Client: The target is the bacterial ribonuclease VapC: MKYMLDTNILIYLLKHRPPSVAQRINALPIEDQLCMSFITYAELLKGAERSTRKNAVQQQLNQLTQQVPVLYPIDARICQHYAEQFTRLKLAGTPIGANDLWIACHALAENATLVTHNIREFERVQELSVITWVE

The starting binder is this nanobody: EVQLVESGGGLVQTGGSLRLSCTASGSISSLWLVGWYRQVPGTQYELVAGIDFLGITKYEDSVKGRFTISRDNAKNTLYLQMNSLKPEDTGMYYCAGKNWAEPGQSWGQGTQVTVSS

The two are predicted to dock like this:
Amino acid sequence: MKYMLDTNILIYLLKHRPPSVAQRINALPIEDQLCMSFITYAELLKGAERSTRKNAVQQQLNQLTQQVPVLYPIDARICQHYAEQFTRLKLAGTPIGANDLWIACHALAENATLVTHNIREFERVQELSVITWVE
Amino acid sequence: EVQLVESGGGLVQTGGSLRLSCTASGSISSLWLVGWYRQVPGTQYELVAGIDFLGITKYEDSVKGRFTISRDNAKNTLYLQMNSLKPEDTGMYYCAGKNWAEPGQSWGQGTQVTVSS
Repeated sequence: MKYMLDTNILIYLLKHRPPSVAQRINALPIEDQLCMSFITYAELLKGAERSTRKNAVQQQLNQLTQQVPVLYPIDARICQHYAEQFTRLKLAGTPIGANDLWIACHALAENATLVTHNIREFERVQELSVITWVE
Repeated sequence: EVQLVESGGGLVQTGGSLRLSCTASGSISSLWLVGWYRQVPGTQYELVAGIDFLGITKYEDSVKGRFTISRDNAKNTLYLQMNSLKPEDTGMYYCAGKNWAEPGQSWGQGTQVTVSS
């Protein structure tokens, strides 16, 4: 199984609070894989830019990306999902945040399960497998 | 791809000590969960001690208080300090590690530990 971790899940992991994220990763089958969207990586870097401990946070992020690789789109599949999901959500009157929609569409393009604490927002995305490792 | 090579096994008397080393060809800090497994004759592989990328350690109950896992990222080396060795600690000891970027787990070739009465 391939899991795409969203920004908040990765922040919980880096802060070691709650411990359930690390515990779930330690319990995964060895055949499983982790990743993050390039959108998630941009959000983490943005947080580092605003930190009073920027260099320490950057070192943490460099170590994290060795474990949870950053995926960049290699074809138009993410864009095709975006056009379909954006249009459907707009017509239904239930839009989601722009970065969250890109992350969701990246997970769809990768056939990955999205791991997030924000289940209610992401469950609006059709065909997306969504779980949480918090609580 | 990380390659793992164990060393430090040998013959030791009951009550003695050994220190196992596992050297990684790449960066050992790229491994999320890295640890020592052993195969006692007639048994399956067992996790003896593990350490995750956060530094949290885990030990099999029979080795708690006697064995200590540690790693030195600068030397790309994982250690297992084994004290108060017993004959039931005899077996082939393997270093293994998991990188979540890839399916599967990397294994070393093993080092023999033999504890005599």

Where do they meet?

Consultant: The site spans target helices, including L13, I25, N26 and Q67, and a loop and strand from L28 to L34. Every structure and outcome here is a computed prediction, plausible but unmeasured. Numbering runs sequentially along each chain. Edited residues are always the binder's, and the residues they touch are the target's.

Client: S29 hydrogen-bonds to Q66 and Q67, and L54 rests on H16. Can I order S29Y with L54S without worrying about losing binding?

Consultant: No, predicted binding drops. Y29 meets Q66 without either hydrogen bond, S54 only grazes H16 and A22, and binder W32 loses target L13. Either edit could be responsible.

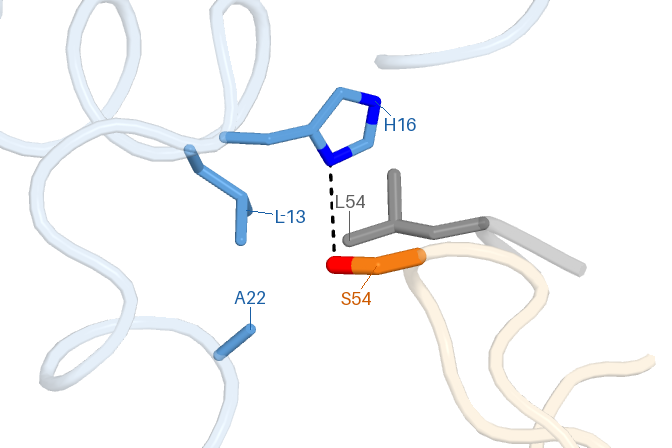
L54S near target L13, H16 and A22, with the old side chain gray, the new orange and the target's residues blue. The close-ups each come from a single predicted structure, whose polar contacts are dashed; the description keeps to bonds found in a majority of the models.

Client: Next, S29A replaces that same serine, and P103I replaces a proline lying against E31 and Q33. Is the pair harmful or helpful?

Consultant: Very harmful, the predictions suggest. No reliable pose emerges, so there are no contacts to read. Losing the serine's hydroxyl or the proline's stiffening of CDR3 might explain it.

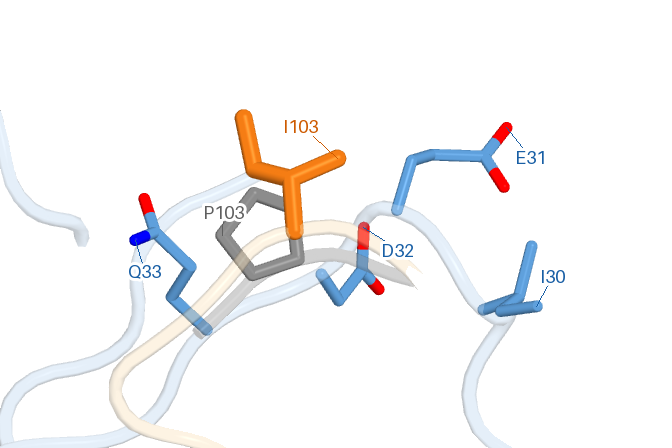
P103I beside target I30, E31, D32 and Q33.

Client: V34 has no stable contact, while F53 in CDR2 leans on Q67. Does the V34M, F53W variant bind less or more avidly than the start?

Consultant: More avidly, as modelled, so it becomes the incumbent that later edits build on. W53 spreads across Q63, L64 and Q67, and binder L33 now meets target N26. The larger ring may help, though M34, still off the interface, could act indirectly.

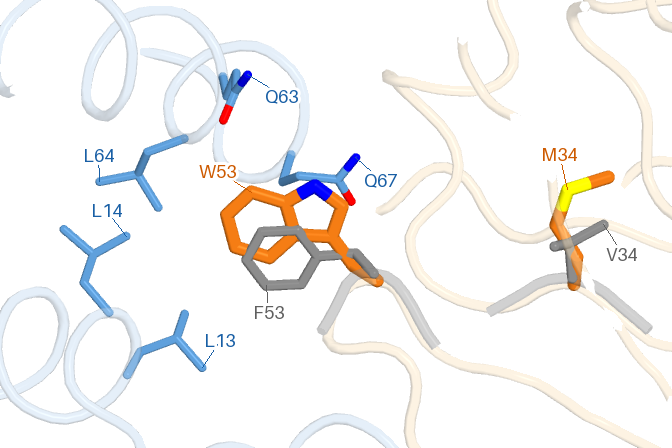
F53W and V34M, with target L13, L14, Q63, L64 and Q67.

Client: W53 covers those three residues, and E102 skims I30, D32 and Q33. How does W53F with E102I look for binding?

Consultant: Unremarkable, with predicted binding about level, so the incumbent stays. F53 keeps Q63 and Q67, and I102 remains peripheral. The L64 contact seems dispensable.

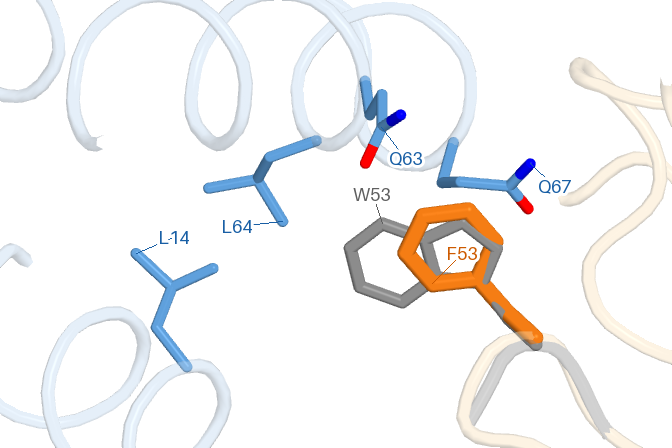
W53F beside target L14, Q63, L64 and Q67.

Client: I56 has no lasting contact. K98 in CDR3 rests on I30 and hydrogen-bonds to the backbone of I30 and D32. Is I56H with K98R a gain-of-affinity pair?

Consultant: No, it reduces predicted affinity. R98 keeps lysine's contacts, and H56 brushes A22. Binder L54 gains target L13, while binder W100 trades packing against D32 for a backbone bond to Q67. These mixed shifts don't clearly explain the loss.

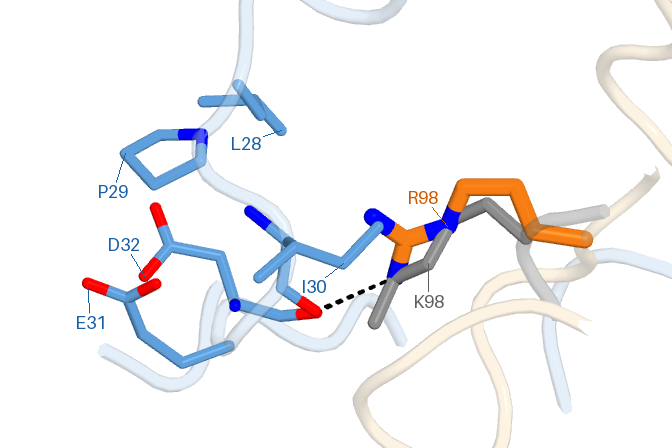
K98R beside target L28 through D32.

Client: L31 grazes Q67, and D52 both touches and hydrogen-bonds to N26. Does L31F with D52E leave binding unchanged?

Consultant: No, computed binding falls sharply, and the pose becomes uncertain. Glutamate may be too long to engage N26, though the bulkier F31 could contribute.

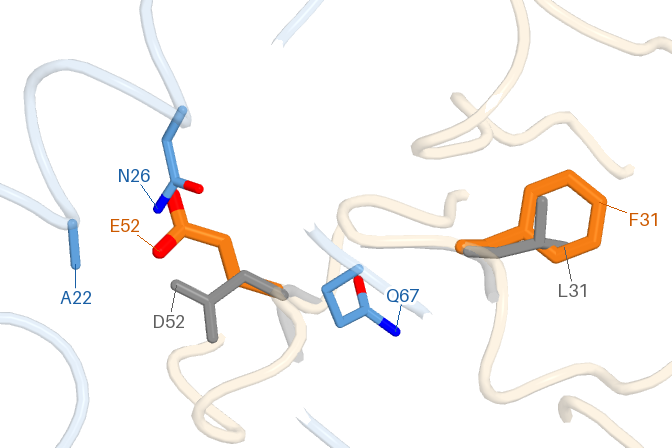
D52E and L31F laid onto the earlier design's pose, near target A22, N26 and Q67.

Client: A101 rests on P69 and makes a backbone hydrogen bond to Q33. Can I order A101S, plus L31Y at the edge of Q67, without losing binding?

Consultant: No, binding is expected to drop. Both new residues keep the old contacts, which leaves the loss unexplained.

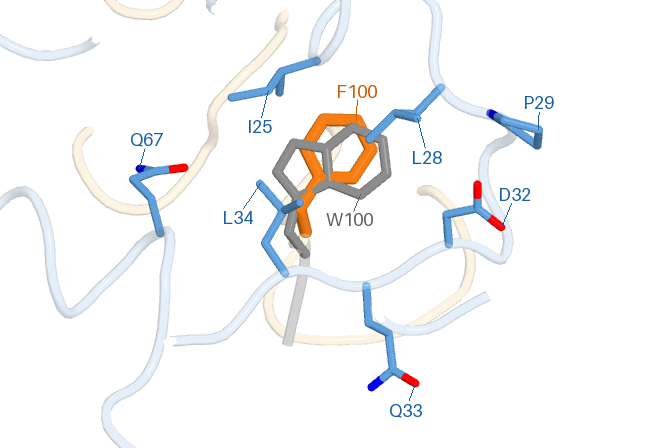
W100F beside target I25, L28, D32, L34 and Q67.

Client: Going back a round, to the one just before that pair: L54 touches H16, while W100 nestles among I25, L28, D32 and L34, pairing backbones with L34. Is L54F with W100F harmful or helpful?

Consultant: Neither, by prediction, so it isn't kept. F54 adds L13 and A22, while F100 loses only D32. A smaller ring seems adequate, unless the two edits offset each other.

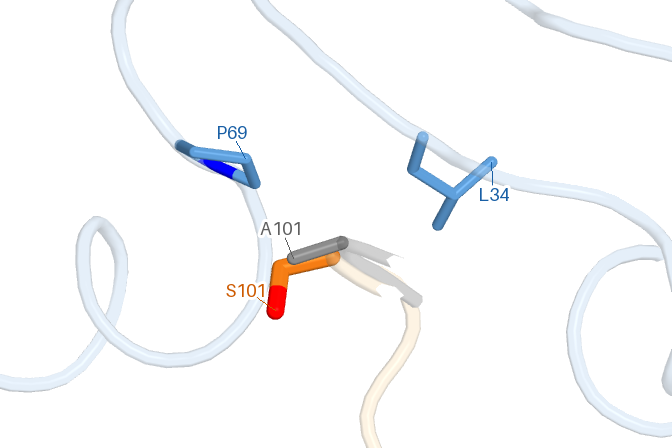
A101S beside target L34 and P69.

Client: S30 only skims Q66 and Q67 in the incumbent. Does the S30R variant bind less or more avidly?

Consultant: About equally, as modelled, and serine stays. Arginine makes the same faint contacts, so its length and charge apparently find no partner.

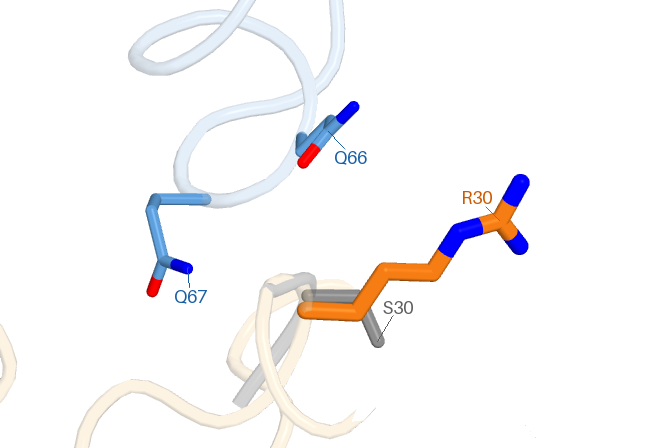
S30R beside target Q66 and Q67.

Client: L33 lies against N26, and A101 against P69. How does L33N with A101G look?

Consultant: Poor; predicted binding deteriorates. N33 hardly reaches N26, and binder D52 stops packing there too. G101 keeps the Q33 bond but loses P69. Thinner packing at either spot is a plausible cause.

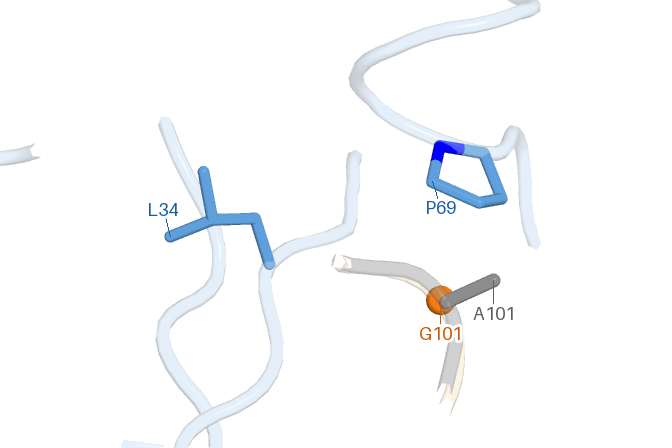
A101G beside target L34 and P69.

Client: W32 in CDR1 covers L13, A22, I25 and Q67, and hydrogen-bonds to N26 and Q67. W53 spans Q63, L64 and Q67. Does W32G with W53F gain affinity?

Consultant: No, computed affinity falls. G32 keeps only the backbone bond to Q67, F53 sits on L13 and Q67, and binder L54 loses target H16. W53F is tolerated in round four, so in this combination the lost W32 contacts probably go uncompensated.

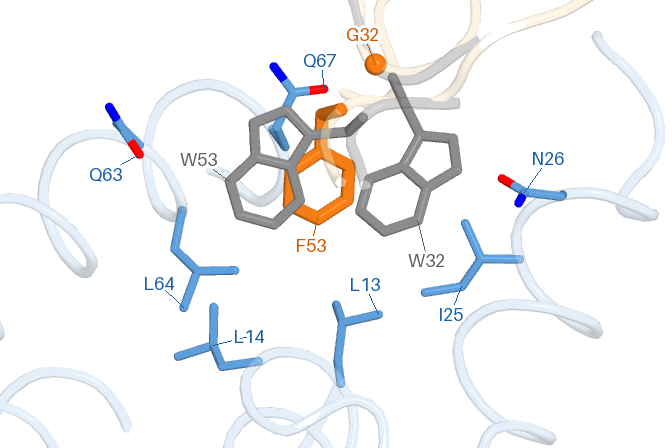
W53F and W32G, with target L13, I25, N26, Q63, L64 and Q67.

Client: With L33 on N26 and W53 on that same helix, does L33M with W53F leave binding unchanged?

Consultant: Yes, essentially unchanged in the predictions, so the incumbent stands. M33 still meets N26, and F53 holds Q63 and Q67. Methionine seems to supply the same nonpolar contact as leucine.

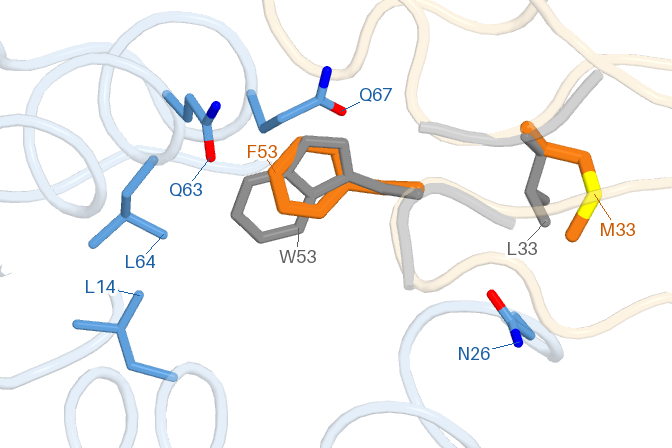
W53F and L33M, with target N26, Q63, L64 and Q67.

Client: K98 holds the backbone of I30 and D32. Can I order K98R alone without worrying about binding?

Consultant: No, predicted binding drops. R98 keeps those bonds. Binder S30 gains target Q66, and binder N99 and W100 gain Q67, but W32 loses its backbone bond there. Arginine may nudge the neighbouring loops unfavorably, though the contacts don't settle it.

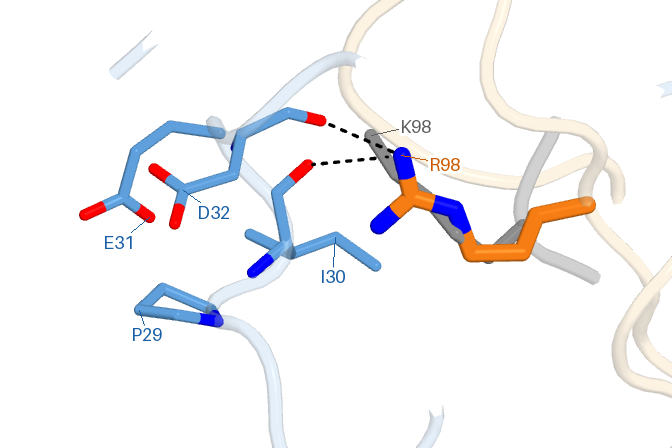
K98R beside target P29, I30, E31 and D32.

Client: W32 and W100 both press on I25, one from the L13 side and one from the L34 side. Is W32G with W100F harmful or helpful?

Consultant: Helpful, according to the predictions, and this is the new incumbent. G32 retains its bond to Q67. F100 keeps I25 and L34, adding packing and a backbone bond to Q67. In CDR2, W53 and L54 reach target L13 and I56 reaches H16, although W53 leaves Q63 and L64, and binder S29 loses its Q67 bond. Neither edit wins with its earlier partner, so removing both bulky side chains may let the loops settle differently.

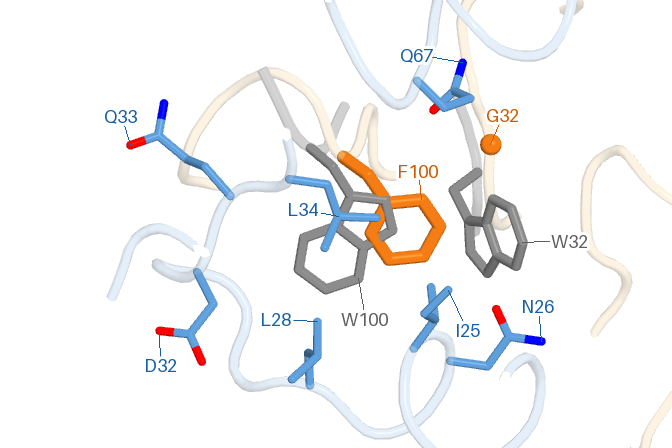
W100F and W32G, with target I25, N26, L28, L34 and Q67.

Client: D52 still touches and hydrogen-bonds to N26. Does the D52S variant bind less or more avidly than the incumbent?

Consultant: Far less avidly, as computed, with no dependable pose. Serine is shorter and uncharged. Together with the glutamate round, this suggests that N26 suits aspartate's particular reach and geometry.

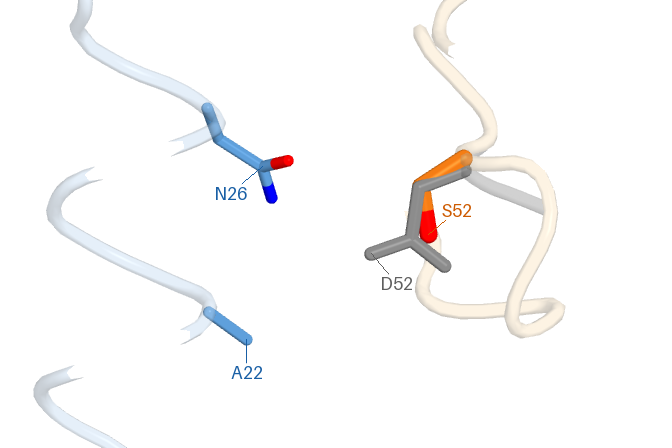
D52S beside target A22 and N26.

Client: K98 still bonds to the backbone of I30 and D32. How does K98R look on this incumbent?

Consultant: Promising: predicted binding improves, and the edit is kept. R98 stays against I30 but bonds to the backbone of L28, P29 and D32, while binder N99 gains a bond to target Q66's backbone. Arginine can donate hydrogen bonds to several carbonyls, and the G32, F100 background presumably positions it to do so.

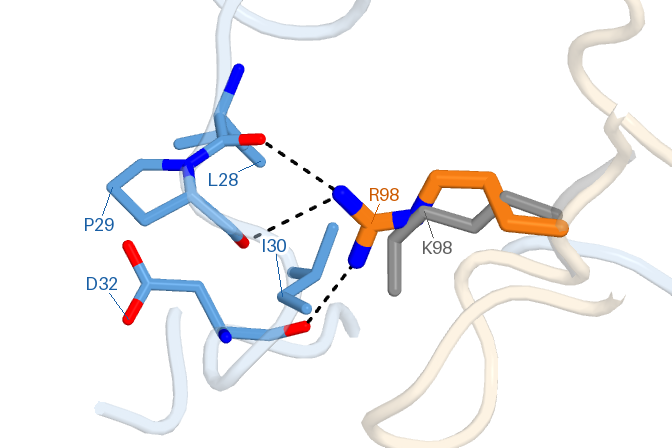
K98R beside target L28, P29, I30 and D32.

Client: I56 now rests on H16. Is I56T a gain-of-affinity edit?

Consultant: No, modelled affinity is about the same, and isoleucine stays. Threonine also meets H16, probably because it has a similar branched shape.

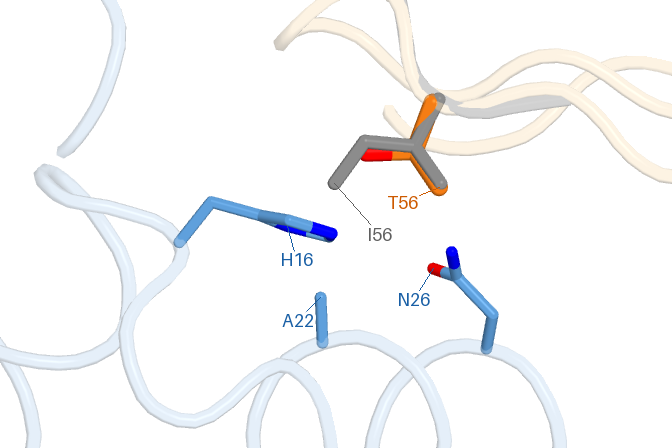
I56T beside target H16, A22 and N26.

Client: F100 sits among I25, L34 and Q67. A101 touches P69 and makes backbone bonds to Q33 and Q67. Does F100E with A101V leave binding unchanged?

Consultant: No, predicted binding plunges, and no trustworthy pose remains. Glutamate would put charge against a nonpolar patch, and valine might crowd P69, but their effects can't be separated.

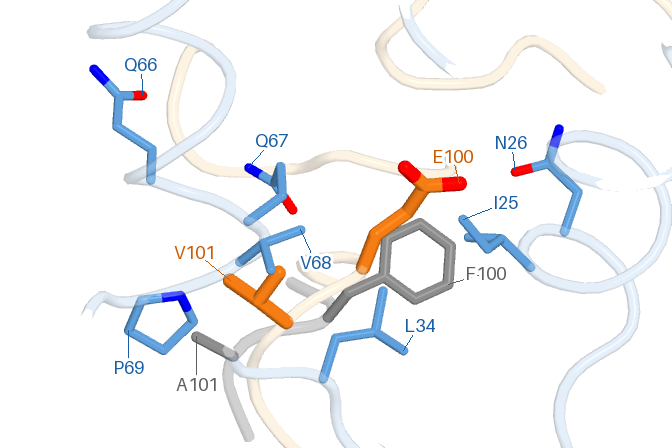
F100E and A101V laid onto the earlier design's pose, near target I25, L34, Q67 and P69.

Client: Which design is best overall?

Consultant: The one carrying W32G, V34M, F53W, K98R and W100F. It has a confidently modelled interface and is predicted to bind far better than the start: EVQLVESGGGLVQTGGSLRLSCTASGSISSLGLMGWYRQVPGTQYELVAGIDWLGITKYEDSVKGRFTISRDNAKNTLYLQMNSLKPEDTGMYYCAGRNFAEPGQSWGQGTQVTVSS

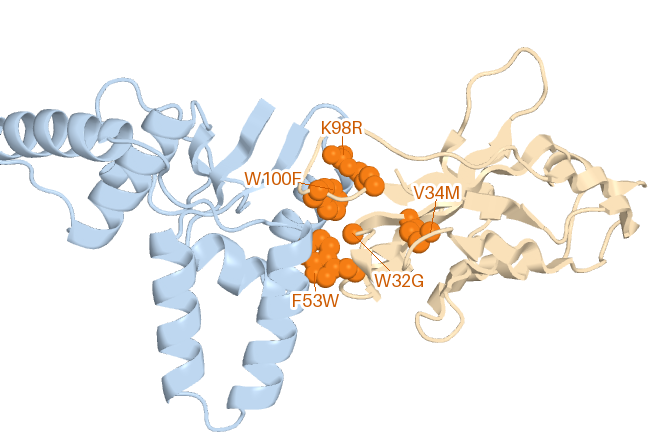
The whole final complex, target pale blue and binder pale orange, with side chains that differ from the start as orange spheres.

Client: So what does this target want from a binder?

Consultant: The predictions favor aspartate at binder position 52 and leucine or methionine at 33, both facing target N26. They favor an aromatic ring at 53 near L13 and Q67, another at 100 against I25 and L34, and alanine at 101 beside P69, with CDR3 bonding along the target's backbone.

Context matters: glycine at 32 is favored together with phenylalanine at 100, and arginine at 98 only once both are present. Binder positions 30 and 56 tolerate some change. Avoid replacing D52, and be wary of charge at 100 or of edits to binder S29, L31 and P103, though those warnings rest on paired edits.